# Side-chain replacements in a minibinder for a BrnT family toxin

The target is a BrnT family toxin: MKVETTLYGIRFEWDSEKAATNLRKHGVSFEIAREAFFDPFVRVVEASGENEARDALIGMTREGRLLFVVHIEHTDEIFRLISARPATVAERRLYEDG

The starting minibinder is: MEEIRVENIYIGLEKVGGKYYFIVEVYDGEIYFSAILPIDRELYREARFAIRMIKGLPEEIKEEHAVVLIKQVFKRVEKSQ

This is the structural model for those sequences.
């Protein structure tokens, strides 16, 4: 089932079953993952070439959790969330070093 | 072309002839600051993303985020030299 939400005028969508699986597997809700998009220090990393134009970001939530969030941009203001998890040590270093 | 104006700050991005630029102007009524910084494609993509997100933020925190973006871009440009 598709979930559609809005945060700060930006629309997010995801599959509810994938969101539930992601929460069980990684302890990260997609509701919280949306916050990482608005981190002023966000890093945007290149997506895998394996599937459609997937992108990833490394960004901090308002509570201070650093996340790695895989998403697809449908338009300038609509993002589909695919997965979200805590950043690894290497990803945190990329975020901190630039 | 992505750009934002908040308070007395202007931030813009340009892509001309395969080259990328970060544009900042700040005017406090007496002092005028203006810079055009050549940036690489990676920094351009990140700045564009950040500008799009800043546009949606509550007005009371937009300026703070714009200032952070400016500082990060200058830091990244300085570090790459």
């Amino acid at each position: 089932m598709k979930v559609e939400t809005t945060l700060y005028g930006i629309r997010f969508e995801w599959d509810s079953e994938k969101a539930a699986t992601n929460l069980r597997k990684h302890g990260v809700s997609f509701e919280i993952a949306r916050e990482a998009f608005f981190d002023p220090f966000v890093r945007v990393v290149e997506a895998s070439g394996e599937n459609e134009a997937r992108d990833a970001l490394i960004g901090m939530t308002r509570e201070g959790r650093l996340l790695f969030v895989v998403h697809i941009e449908h338009t300038d203001e609509i993002f589909r969330l695919i997965s979200a998890r805590p950043a690894t040590v290497a990803e945190r270093r990329l975020y901190e070093d630039g | 072309m992505e750009e934002i104006r908040v308070e007395n700050i202007y931030i813009g991005l340009e892509k001309v002839g395969g080259k990328y630029y970060f544009i900042v102007e700040v005017y406090d009524g007496e002092i005028y600051f203006s810079a055009i910084l050549p940036i690489d494609r990676e920094l351009y993509r990140e700045a564009r993303f950040a500008i799009r997100m800043i546009k949606g933020l509550p007005e009371e925190i937009k300026e703070e985020h714009a200032v952070v973006l400016i500082k990060q871009v200058f830091k990244r440009v300085e570090k790459s030299q």

Every structure and outcome here is computed, with nothing measured in a lab.

Variant 1. In the starting binder, Glu42 on the first helix has no steady target contact, while Leu57 in the following loop rests against the target's Tyr8 and Phe38. What is the effect of changing glutamate 42 to serine and leucine 57 to phenylalanine? Prediction: Negative, so the starting design remains the running best. No reliable pose emerges. The aromatic ring may fit poorly where leucine sat, but either replacement could be responsible.

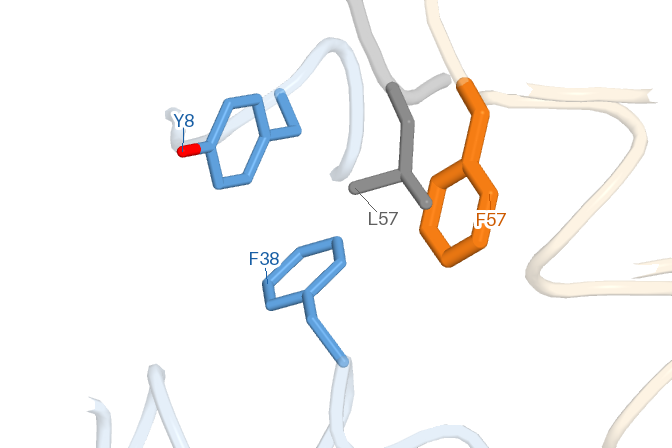
Leucine 57 to phenylalanine, with the old side chain gray, the new one orange, and target Tyr8 and Phe38 blue. These views use one predicted model apiece and draw its polar contacts as dashes; the description keeps to bonds found in a majority of the models.

Variant 2. The binder's Pro58, in the same loop, touches target Tyr8. How does changing proline 58 to isoleucine alter binding? Prediction: It erodes binding severely. The binder's placement becomes uncertain. Proline restricts the backbone, so it may hold the loop in a shape that suits Tyr8.

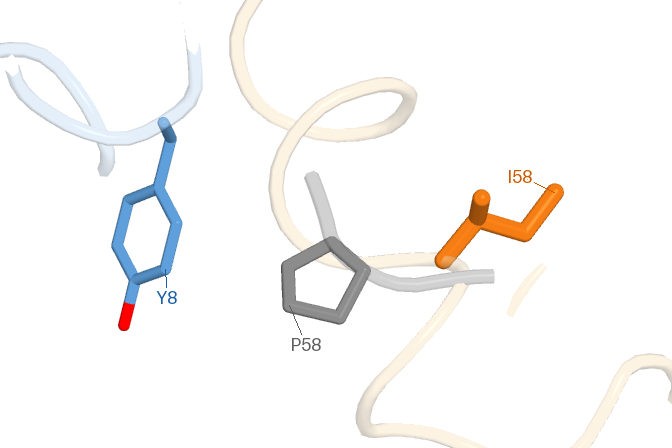
Proline 58 to isoleucine, beside target Tyr8.

Variant 3. Arg52, on the binder's first helix, forms a salt bridge with target Glu73. What happens to affinity on changing arginine 52 to histidine? Prediction: Affinity decreases. There is no dependable pose to inspect, but histidine is shorter and usually uncharged, so it probably cannot maintain the bridge.

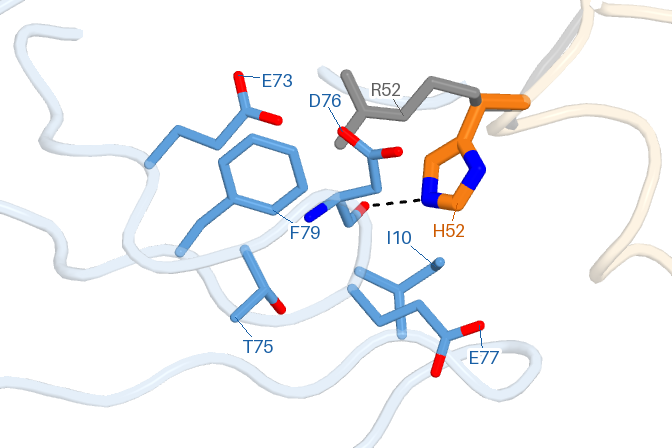
Arginine 52 to histidine, with target residues including Glu73, Asp76 and Glu77.

Variant 4. On the binder's first helix, Glu46 lies against target Arg43 and Val44 and pairs with the arginine's charge, while Arg52 pairs with target Glu73. What is the effect of changing glutamate 46 to serine and arginine 52 to glutamate? Prediction: Strongly negative. No clear binding arrangement appears. Giving up both salt bridges and placing an acid near Glu73 could explain this, though each replacement's share is unknown.

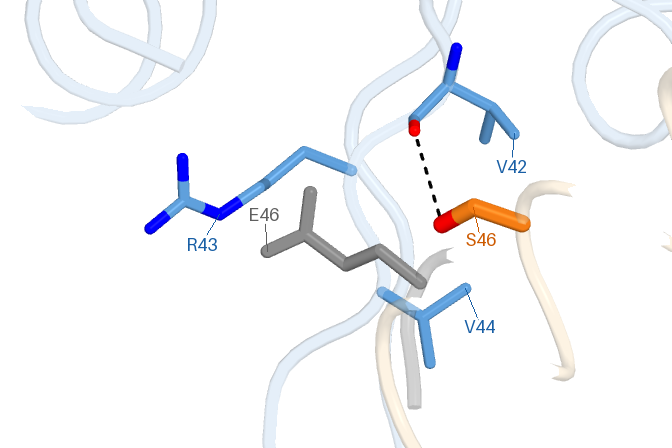
Glutamate 46 to serine, near target Val42, Arg43 and Val44.

Variant 5. Phe49, on the binder's first helix, nestles among the target's Phe37, Val42, Val44, Leu57 and Phe79. The binder's own Leu57 meets target Tyr8 and Phe38. How does changing phenylalanine 49 to leucine and leucine 57 to phenylalanine alter binding? Prediction: It erodes binding. The pose is too uncertain to read. Both positions stay hydrophobic, which suggests that shape matters at one or both.

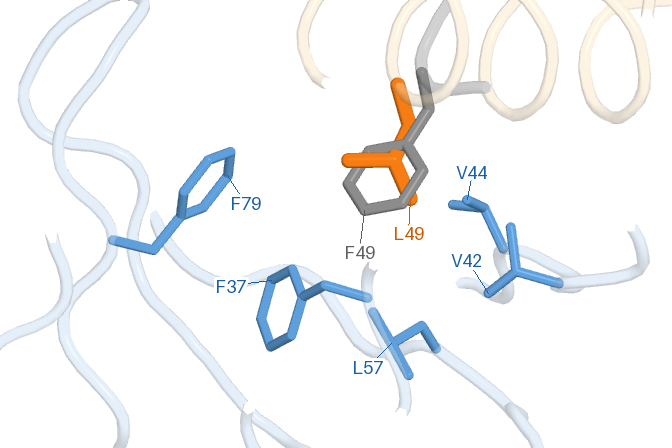
Phenylalanine 49 to leucine, among target Phe37, Val42, Val44, Leu57 and Phe79.

Variant 6. Gln72, on the binder's second helix, leans on target Phe41. What happens to affinity on changing glutamine 72 to arginine? Prediction: Affinity increases greatly, and this becomes the running best. Arg72 keeps the Phe41 contact and adds hydrogen bonds to the target backbone at Pro40 and Val42. Its long side chain ends in hydrogen-bond donors well suited to backbone carbonyls, which seems to outweigh the nearby positive charge of target Arg43.

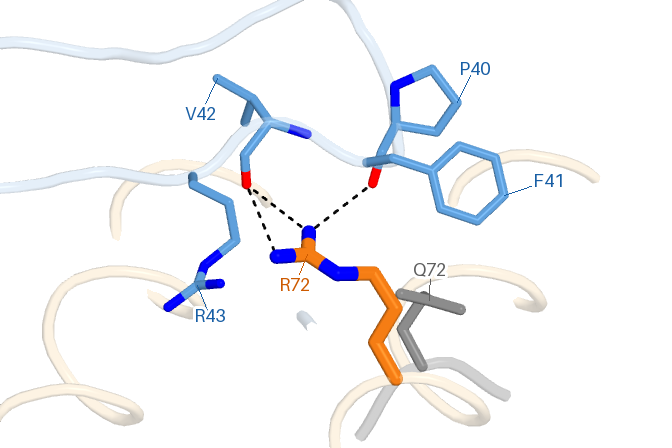
Glutamine 72 to arginine, with target Pro40, Phe41, Val42 and Arg43.

Variant 7. With Arg72 carried forward, binder Phe49 still occupies its hydrophobic patch. What is the effect of changing phenylalanine 49 to leucine alone? Prediction: Negative. Leucine reaches target Val42, Val44 and Phe79 but loses Phe37 and Leu57. Elsewhere, binder Arg45 gains contact with target Val44, and binder Arg48 forms a salt bridge with target Glu73. Those gains apparently cannot make up for covering less of the patch.

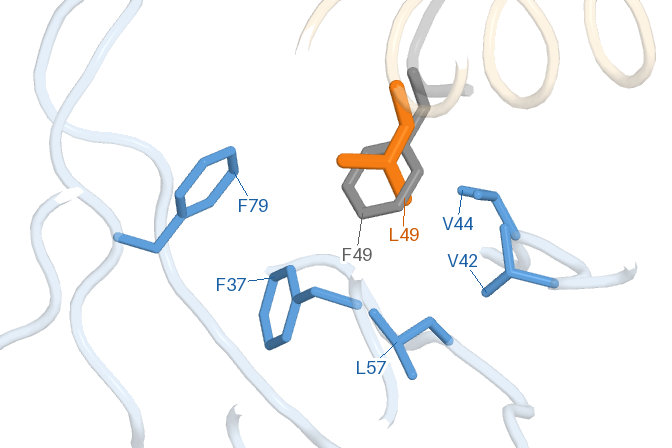
Phenylalanine 49 to leucine, facing target Phe37, Val42, Val44, Leu57 and Phe79.

Variant 8. Met53, on the binder's first helix, fits against target Ile10, Phe37, Phe38 and Phe79. How does changing methionine 53 to phenylalanine alter binding? Prediction: It weakens binding sharply. The ring retains only Phe38 from that group and picks up target Pro40. Flexible methionine probably follows a contour that a rigid ring cannot.

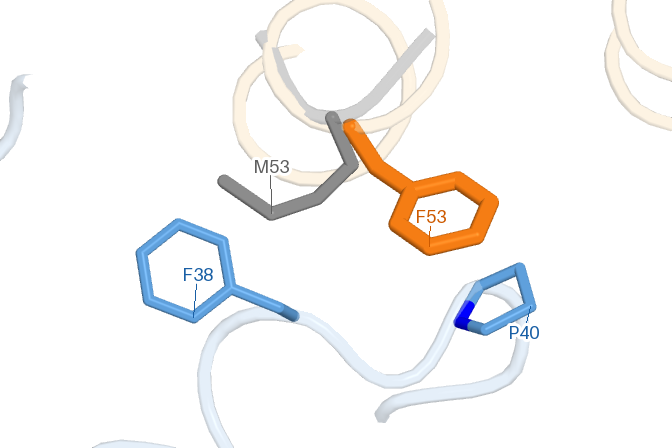
Methionine 53 to phenylalanine near target Phe38 and Pro40, with the old binder laid onto the new pose.

Variant 9. Arg76, on the binder's second helix, sits near target Arg43, another positive charge. What happens to affinity on changing arginine 76 to tyrosine? Prediction: Affinity decreases. Tyrosine finds no lasting partner, and binder Arg45 loses its salt bridge to target Asp55. Removing a possible repulsion brings no net benefit here, and the contacts do not explain why that separate bridge breaks.

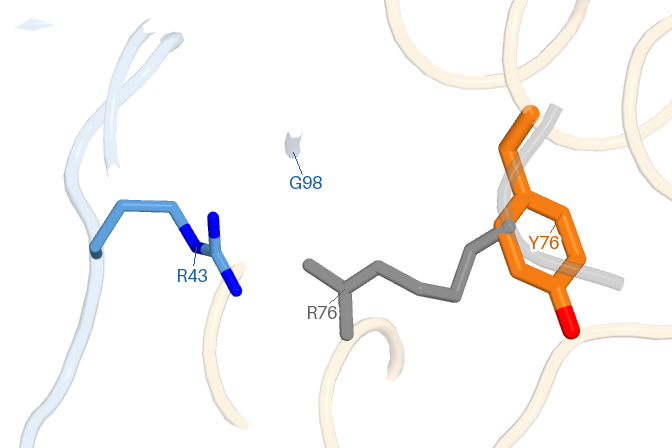
Arginine 76 to tyrosine, with target Arg43 and Gly98.

Variant 10. Binder Met53 meets target Ile10, Phe37, Phe38 and Phe79, while Val68 on the second helix covers target Pro40 and Phe41. What is the effect of changing methionine 53 to phenylalanine and valine 68 to isoleucine? Prediction: Strongly negative. Phe53 touches only Phe38, and Ile68 only Phe41. Since Phe53 alone causes a large predicted loss in variant 8, it is the likelier culprit.

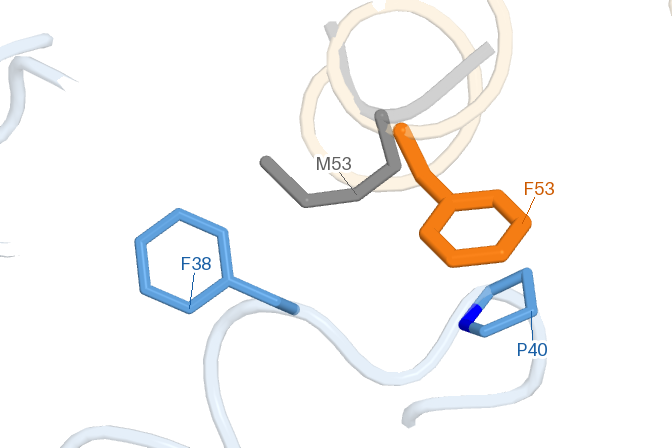
Methionine 53 to phenylalanine beside target Phe38 and Pro40, with the old binder superimposed on the new pose.

Variant 11. Binder Phe49 spans target Phe37, Val42, Val44, Leu57 and Phe79. How does changing phenylalanine 49 to isoleucine alter binding? Prediction: It erodes binding severely. No trustworthy pose results. Like leucine, isoleucine is probably too small for the patch, and branching next to the backbone may make it more awkward still.

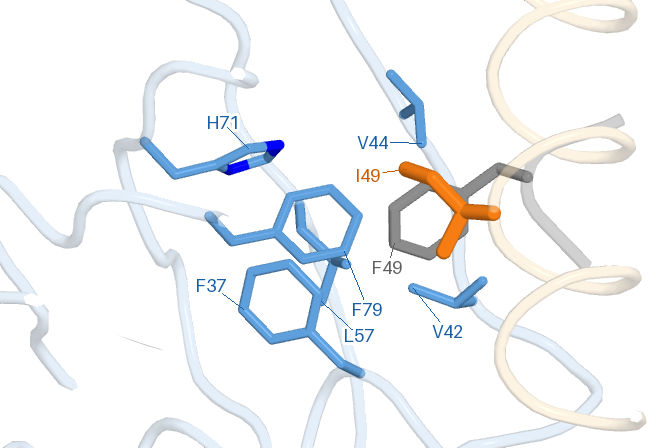
Phenylalanine 49 to isoleucine, with target residues including Phe37, Val42, Val44 and Phe79.

Variant 12. On the binder's second helix, His65 touches target Pro40, while Arg72 contacts target Phe41 and hydrogen-bonds to the backbone on either side. What happens to affinity on changing histidine 65 to isoleucine and arginine 72 to isoleucine? Prediction: Affinity falls steeply. The complex is poorly defined. An isoleucine side chain cannot supply arginine's hydrogen bonds, a plausible cause, although losing His65 may also matter.

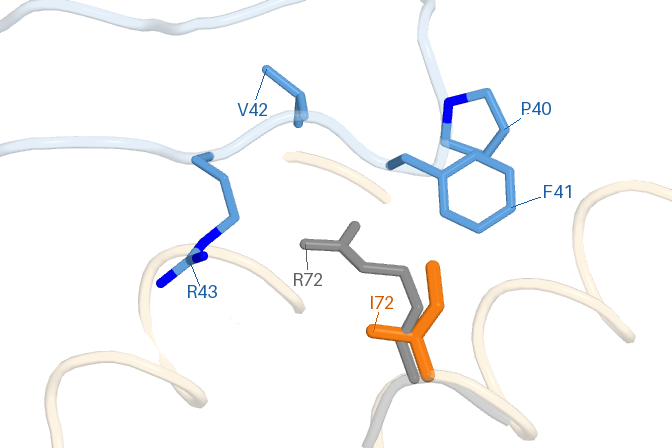
Arginine 72 to isoleucine, near target Pro40, Phe41, Val42 and Arg43.

Variant 13. In the running best, binder Glu42 now forms a salt bridge with target Arg43, and binder Leu57 still rests on target Tyr8 and Phe38. What is the effect of changing glutamate 42 to methionine and leucine 57 to glutamate? Prediction: Strongly negative. The binder cannot be placed reliably. One replacement removes a charge pair and the other would put a charge against aromatic rings, so either could hurt.

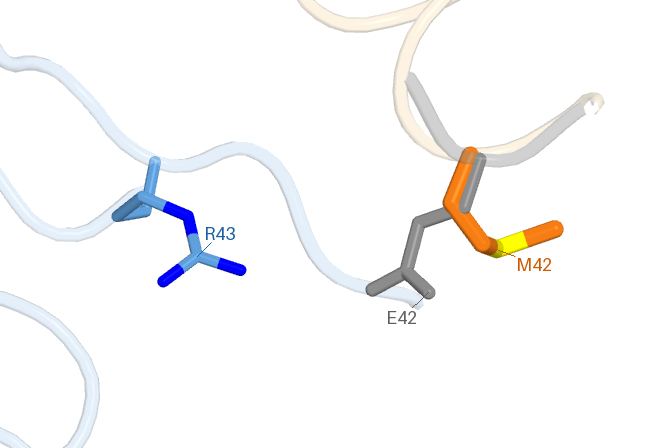
Glutamate 42 to methionine near target Arg43, with the variant laid onto the earlier design's pose.

Variant 14. Gly56, ending the binder's first helix, only grazes target Tyr8, while binder Val68 sits on target Pro40 and Phe41. How does changing glycine 56 to alanine and valine 68 to isoleucine alter binding? Prediction: It boosts binding, and both replacements join Arg72 in the running best. Ala56 reaches target Ile10, and Ile68 keeps valine's partners. Alanine may steady the helix and fill a small gap, and isoleucine may fit more snugly, but neither is tested alone.

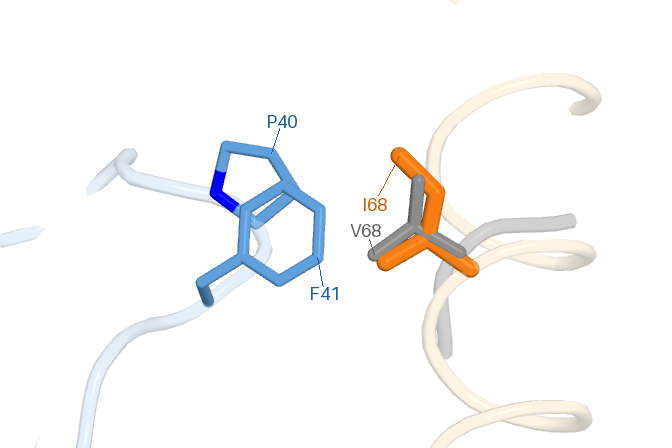
Valine 68 to isoleucine, against target Pro40 and Phe41.

Variant 15. Binder Glu46 still lies along target Arg43 and Val44, forming a salt bridge with the arginine. What happens to affinity on changing glutamate 46 to lysine? Prediction: Affinity drops sharply. No convincing pose remains. The charge reversal probably turns attraction to Arg43 into repulsion.

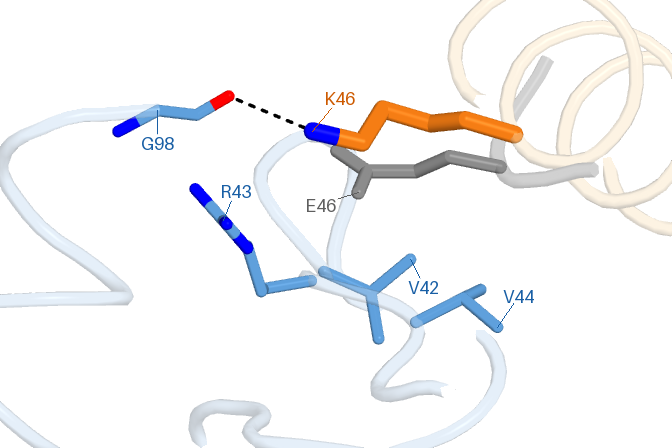
Glutamate 46 to lysine, with target Val42, Arg43, Val44 and Gly98.

Variant 16. Binder Glu46 pairs with target Arg43, and binder Met53 contacts target Phe37, Phe38 and Phe79. What is the effect of changing glutamate 46 to methionine and methionine 53 to valine? Prediction: Strongly negative. The binder shifts, putting Met46 on target Pro40 and Val42, and Val53 on target Tyr8 and Phe38. Binder Arg41 gains salt bridges to target Asp55 and Glu73, and binder Glu42 hydrogen-bonds to the backbone of target Val44. However, binder Phe49 loses target Val42, Val44 and Leu57. The new polar contacts seem a poor trade for that packing, though neither replacement can be singled out.

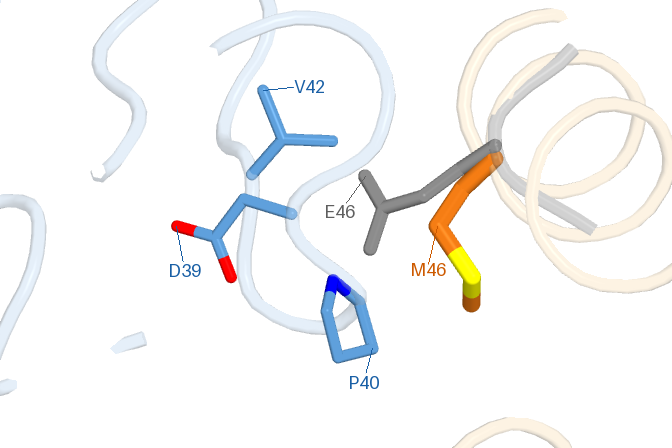
Glutamate 46 to methionine near target Asp39, Pro40 and Val42, with the old binder laid onto the new pose.

The best design overall is variant 14, which carries glycine 56 to alanine, valine 68 to isoleucine and glutamine 72 to arginine. Its interface is confidently modelled, and it is predicted to bind far better than the start.

Its sequence is: MEEIRVENIYIGLEKVGGKYYFIVEVYDGEIYFSAILPIDRELYREARFAIRMIKALPEEIKEEHAVILIKRVFKRVEKSQ

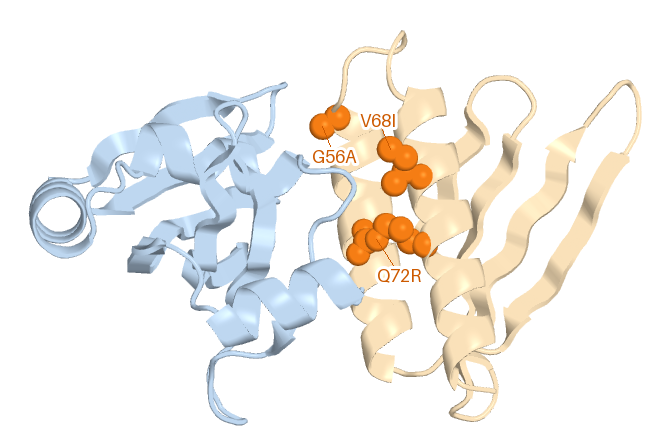
The final complex, with the target pale blue, the binder pale orange, and the replaced side chains Ala56, Ile68 and Arg72 as orange spheres.

Against this target, the predictions favor a closely fitted hydrophobic center. On the binder, that means a broad aromatic ring at 49 and a flexible methionine at 53 for the patch around target Phe37 and Phe79, with leucine at 57 and proline at 58 beside target Tyr8. Modest additions of bulk, alanine at 56 and isoleucine at 68, are favored as a pair.

Around that center, they favor an acid at binder position 46 facing target Arg43, and arginine at 52 facing target Glu73. The clearest predicted gain comes from arginine at binder position 72, which reaches the backbone of the target loop from Pro40 to Val42. Arginine is also preferred over tyrosine at 76, despite the neighboring like charge. The changes to avoid, according to the predictions, are shrinking the binder's Phe49, putting a rigid ring in place of Met53, giving up the loop proline, and removing or reversing the charges at 46 and 52.